A two-helix minibinder against a phasin domain-containing protein

The starting design is a 68-residue minibinder, two helices joined by a loop, lying against a mostly helical surface of a phasin domain-containing protein from Pseudomonadota.

Target sequence: MSLDFDTQAAWLRRFKADAESNLSAFALRLREAMPELVTIHESKGFFSKSAKITGVTVNLGEHQYRLTIENARLTASIAMVVRGITLNTKTLDPAEWFTRLAEETQKATAHAQALSQSLQNFMAS

Starting binder sequence: NEKLRRLFEKKERLERMVRELEERERELERRGRGRDSPEGRKIIIQLAAVMLALFKVIYQIVKELAKQ

The two are predicted to dock like this:
Amino acid sequence: MSLDFDTQAAWLRRFKADAESNLSAFALRLREAMPELVTIHESKGFFSKSAKITGVTVNLGEHQYRLTIENARLTASIAMVVRGITLNTKTLDPAEWFTRLAEETQKATAHAQALSQSLQNFMAS
Amino acid sequence: NEKLRRLFEKKERLERMVRELEERERELERRGRGRDSPEGRKIIIQLAAVMLALFKVIYQIVKELAKQ
């Protein structure tokens, strides 16, 4: 079942904005939970009055768990970074990214143990 | 489209979960059990998990709509 062009364009615009808003909310909550480990990425257009959150990085030792969105295109990756040098980057499915983030955060901090359990419980449902 | 219908239903369920958790967060804050308490921290972590799941569903909706 296809929508007419104008309706489909409006839905795409709405859901892309919704995705960006939700990424922003997620990133802020994740930083609130683990402020030492989370870096929020922002961008601001040349004429824009406000910055827009475009991604989040969770720093877990030598691994950085990166989640970015550009025009509602989600990229989930894990980078190995040593002394500021990226040695490799693996792009993976967002579901697997979540699972591995949960496992790593369970190892990394007591604050992250509840995140790991909640992610695992939700992903199982 | 059956896939889109299922994605919209999942999105609605996750949005309800966010609203419920935010309401519980506000109740805890009124009682002085905000982010510096074990109960408040648990809610914040649950919100992050649900919001990430919600983001995944919205991403799939966008991807599915872009096919059409």

The binder's second helix makes most of the contact. Its A48, M51, L52 and F55 cover a hydrophobic patch around the target's L23, F26 and F98, while its I61, V62 and L65 gather around the target's F15. The first helix adds salt bridges, from K11 to target D18 and from E25 to target R29.

All structures here, and all gains, losses and ties, are computed rather than measured. Each mutant is built on and compared with the reference, the best design so far, and a replacement is kept only if it improves on it.

We begin with E to A at position 22, where the binder's glutamate just grazes the target's R29. The mutant is predicted to bind worse. It has no reliable pose, so any reason is tentative, but a negative charge near that arginine may matter more than the faint contact suggests.

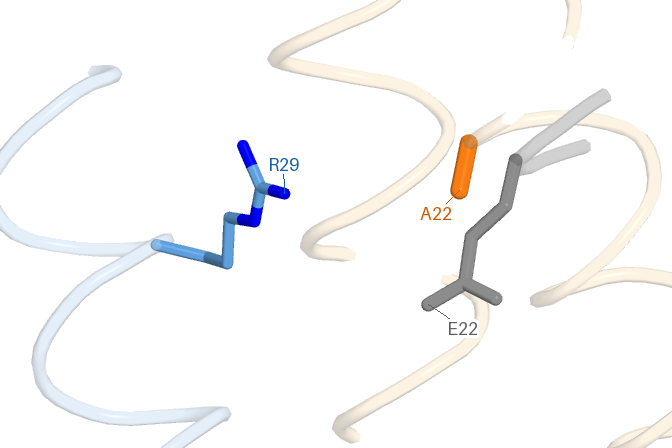
E to A at position 22 beside target R29, with the old side chain gray, the new one orange and the target's residues blue. The close-ups each come from a single predicted structure, whose polar contacts are dashed; only those that persist from model to model count as bonds in the text.

Next comes L to F at position 65. The leucine lies against the target's W11, L12 and F15 and makes a backbone hydrogen bond with its Q8. Predicted binding is essentially unchanged. The ring touches Q8, W11 and F15 but gives up L12 and the hydrogen bond, apparently an even trade.

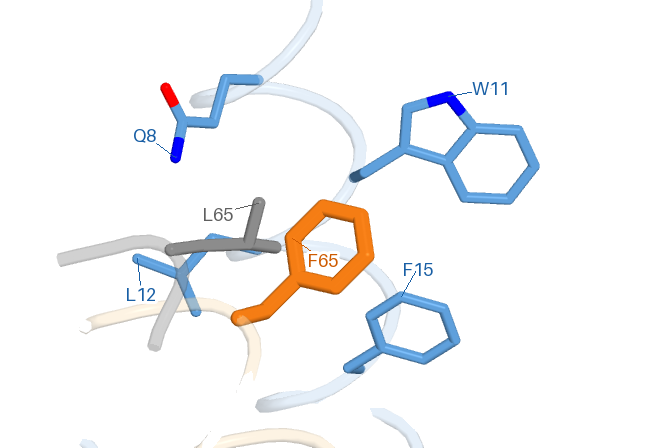
L to F at position 65, with target Q8, W11, L12 and F15.

Another mutant takes the same leucine, with the same neighbors, from L to I at position 65. This replacement is predicted to be advantageous, and the mutant becomes the reference. Isoleucine keeps the leucine's contacts, hydrogen bond included, and binder K56 now reaches target A95. Its branching may fit this hydrophobic corner more snugly, though such similar contacts do not settle the reason.

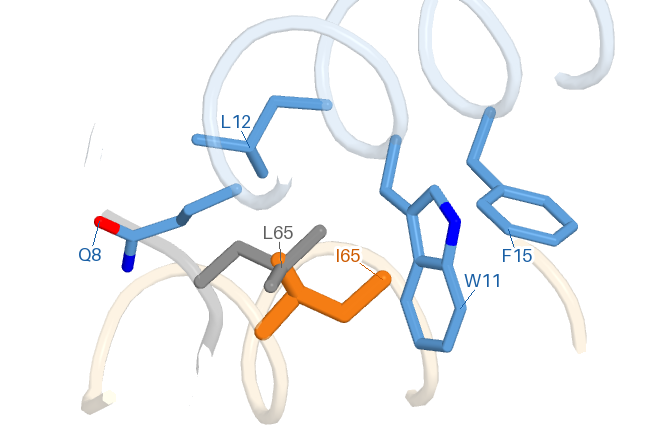
L to I at position 65, with target Q8, W11, L12 and F15.

In the binder's loop, R to M at position 35 replaces an arginine that rests against the target's E32 and forms a salt bridge with it. The result is a poorer predicted binder. Methionine finds no lasting contact, which suggests that a long side chain needs the positive charge to stay with this glutamate.

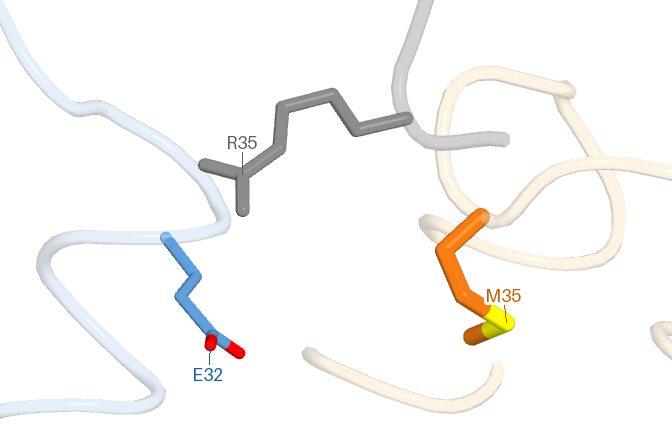
R to M at position 35, with target E32.

L to D at position 54 changes a leucine that leans on the target's N22. Predicted binding is much weaker. The aspartate holds no contact, the pose shifts, and binder F8 and K11 both leave target F15. Probably the leucine's nonpolar bulk helps seat the helix, and a short, charged side chain cannot stand in for it.

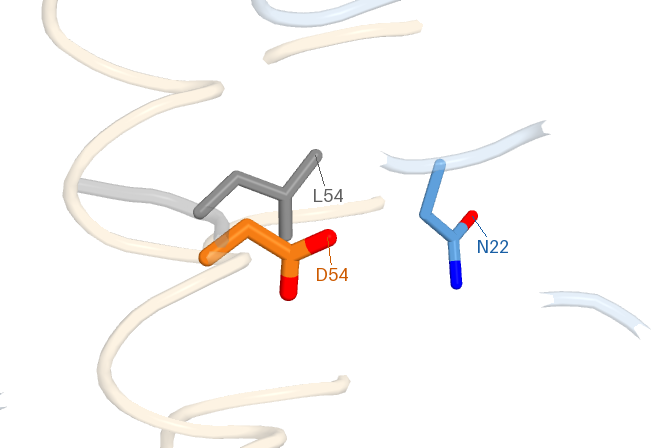
L to D at position 54, with target N22.

Back in the loop, R to W at position 35 again replaces the arginine paired with target E32. This mutant is predicted to bind far worse, and no dependable pose emerges. Like methionine, tryptophan cannot form the salt bridge, and its rigid bulk may be an added burden.

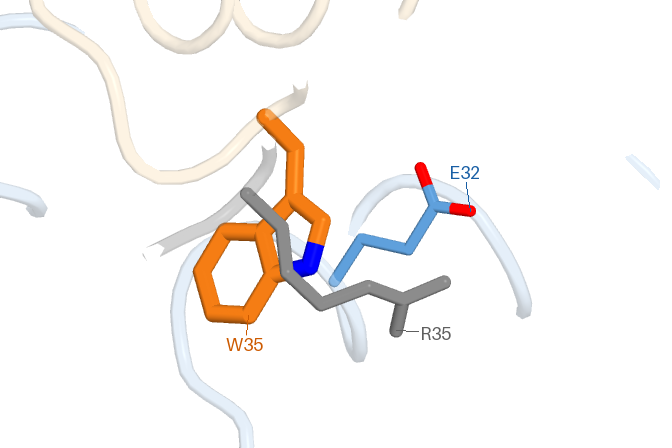
R to W at position 35, with target E32.

E to D at position 22 shortens the glutamate at the fringe of target R29. The replacement is predicted to be severely damaging. Yet the aspartate forms a salt bridge with R29, while binder R35 loses its packing against target E32 and binder F55 its backbone hydrogen bond to target N22. Charge alone is evidently not enough. Since alanine also falls short, glutamate's combination of length and charge may be what counts, though the contacts explain this poorly.

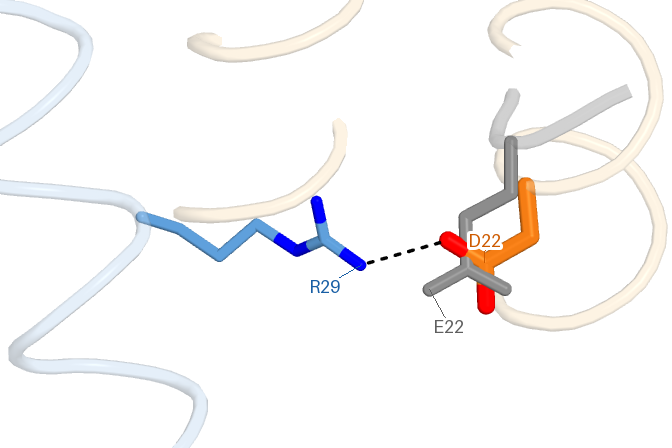
E to D at position 22, with target R29.

With K to E at position 10, the charge is reversed on a lysine that touches the target's F122 and hydrogen bonds to that residue's backbone and to S125. The change is predicted to be tolerated, with no gain. Glutamate keeps the F122 packing without the hydrogen bonds, so those bonds at the target's C-terminal end seem to add little.

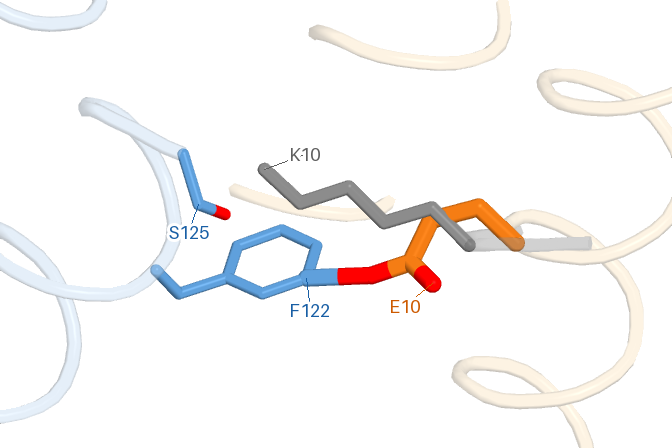
K to E at position 10, with target F122 and S125.

Q to M at position 60 alters a glutamine that has no persistent contact with the target. Predicted binding stays about level. Methionine makes no lasting contact either, so its greater hydrophobicity presumably goes unused.

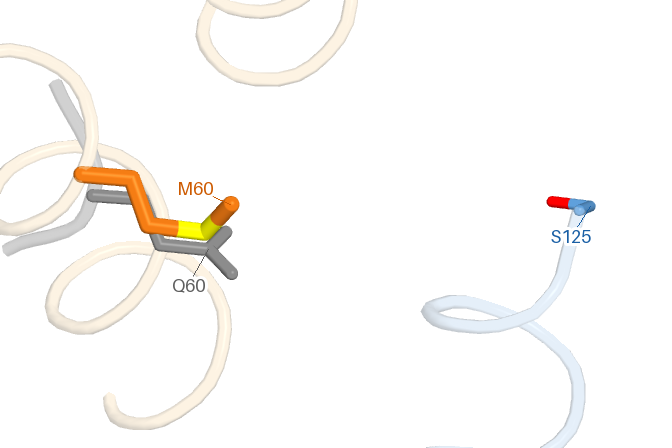
Q to M at position 60, with target S125.

On the first helix, F to L at position 8 replaces a ring lying against the target's W11 and F15. The mutant is predicted to bind about as well as the reference. Leucine retains F15 and lets go of W11, suggesting that a smaller hydrophobic side chain is sufficient here.

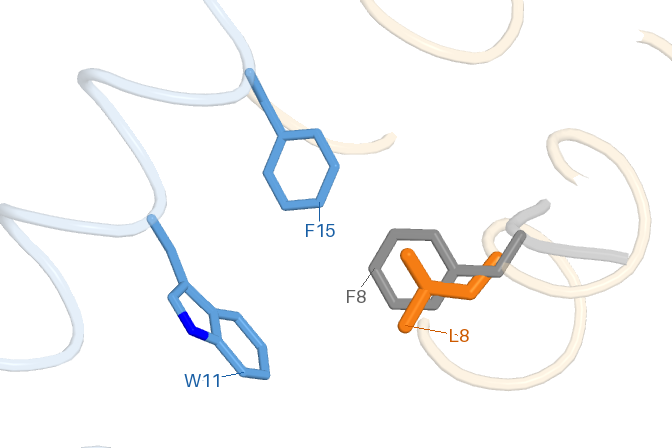
F to L at position 8, with target W11 and F15.

Q to G at position 60 removes the side chain of the glutamine that stands clear of the target. This is predicted to be tolerated. Glycine also stays out of contact, and although it tends to loosen helices, no such cost is apparent.

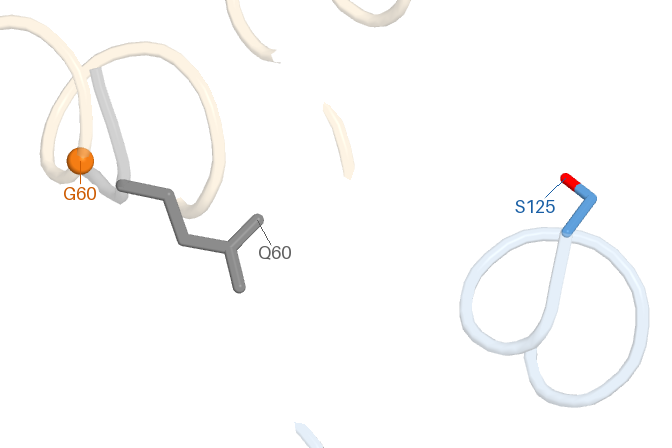
Q to G at position 60, with target S125.

That same unengaged glutamine then goes from Q to H at position 60. Predicted binding is neither stronger nor weaker. The histidine finds no partner, and with three quite different replacements behaving alike, the position appears to lie outside the working interface.

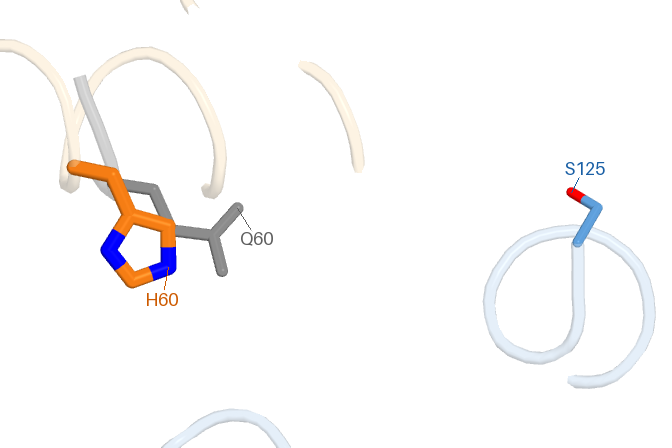
Q to H at position 60, with target S125.

L to F at position 47 enlarges a leucine that sits against the target's R29. The mutant is a far poorer predicted binder. With no trustworthy pose to inspect, I can only suggest that the ring is too large for the space beside the arginine.

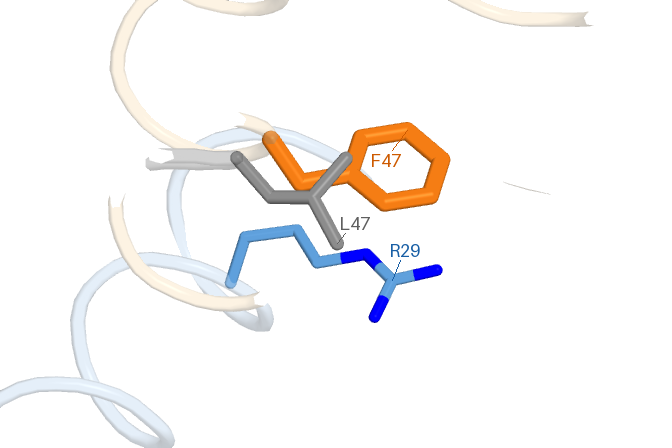
L to F at position 47, with target R29.

I to D at position 58 puts a carboxylate in place of an isoleucine touching the target's D18, A19 and N22. This mutant is predicted to bind far better and takes over as the reference, carrying I65 with it. The aspartate still rests on D18 and A19 and now hydrogen bonds to N22. Farther along, binder R41 gains packing and a hydrogen bond with target H111, and binder I45 meets target A114. A polar partner for N22 plausibly outweighs the like charge of nearby D18. The H111 contact cannot be the whole explanation, since it also appears in the unfavorable D54 and D22 mutants.

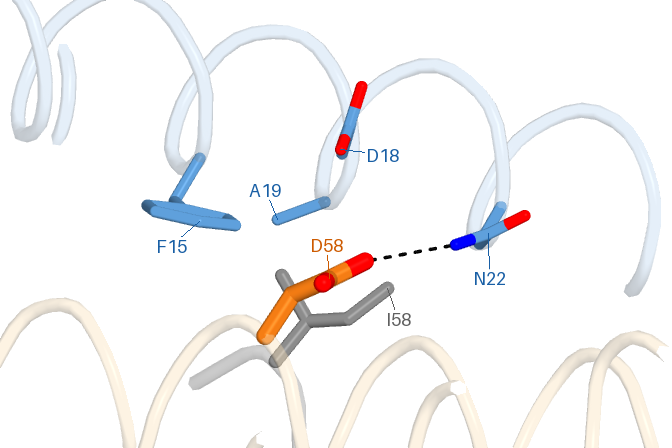
I to D at position 58, with target F15, D18, A19 and N22.

R to Q at position 41 changes the arginine that now lies against target H111 and hydrogen bonds to it. Predicted binding is weaker. Glutamine only brushes target E32 and A33, and the binder's second helix loses contacts with target A114, L119 and F122. Arginine's reach probably helps hold the binder against the target's C-terminal helix.

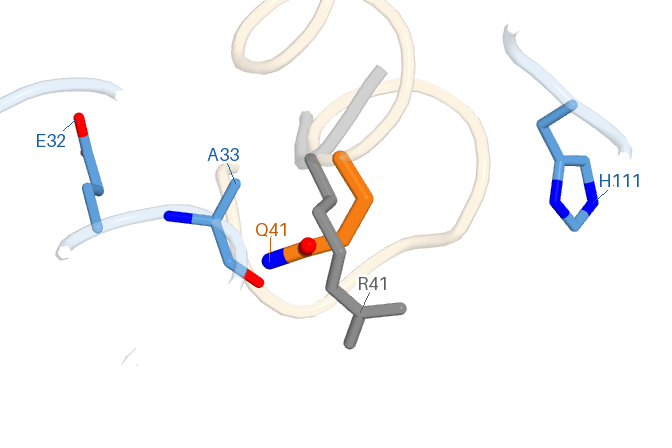
R to Q at position 41, with target E32, A33 and H111.

E to D at position 25 shortens a glutamate that forms a salt bridge with target R29 while sitting near the like charge of target E32. The replacement is predicted to be damaging. Aspartate scarcely reaches R29, and binder R41 comes away from target H111. The charge is the same, so the missing methylene is the likely cause.

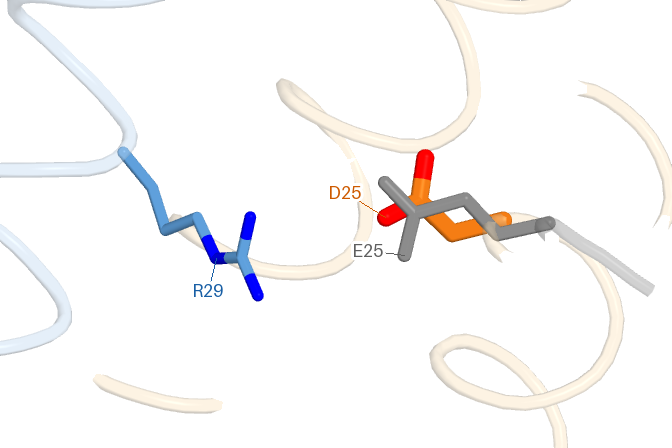
E to D at position 25, with target R29.

I to V at position 61 trims an isoleucine resting on target F15. The mutant is predicted to bind much as the reference does, so it is not kept. Valine still touches F15, which seems to suffice, although binder I65 loses its own F15 contact and its hydrogen bond to target Q8.

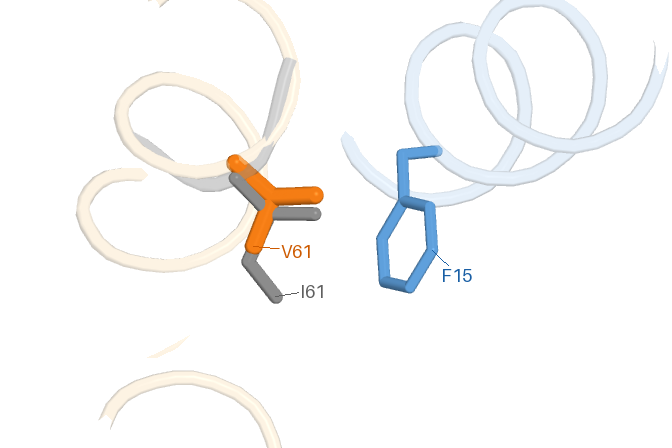
I to V at position 61, with target F15.

The best design overall carries two replacements, L to I at position 65 and I to D at position 58. It is predicted to bind far better than the starting design, and its interface is modelled with confidence.

Final binder sequence: NEKLRRLFEKKERLERMVRELEERERELERRGRGRDSPEGRKIIIQLAAVMLALFKVDYQIVKEIAKQ

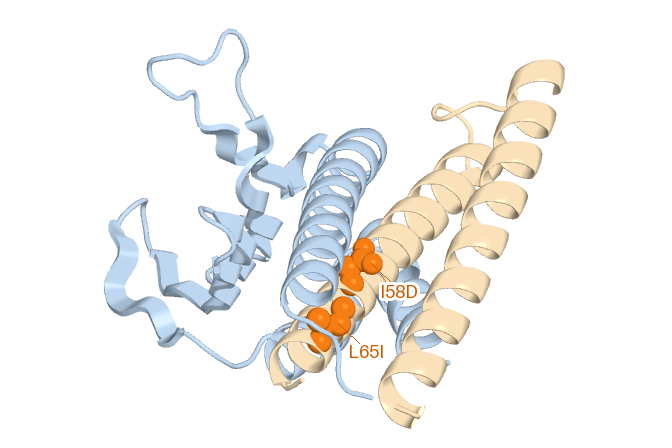
The whole final complex, with the target pale blue, the binder pale orange and the side chains that differ from the start as orange spheres.

For this target, the predictions favor a hydrophobic helical face with well-placed polar side chains alongside. Binder A48, M51, L52 and F55 cover the patch around target L23, F26 and F98, although no mutant tests them. Around target F15, the binder does well with aliphatic side chains: isoleucine is preferred at 65, and leucine at 8 or valine at 61 is acceptable. Beside target N22, the favored pairing is a hydrogen-bonding aspartate at binder position 58 with leucine kept at 54.

The predictions also favor long charged side chains on the binder: glutamates at 22 and 25 near target R29, arginine at 35 by target E32, and arginine at 41 reaching target H111. Binder positions 10 and 60 accept the replacements tried. The changes to avoid are shortening those glutamates, exchanging those arginines for neutral residues, placing aspartate at 54, and swapping the leucine at 47 for a bulkier ring.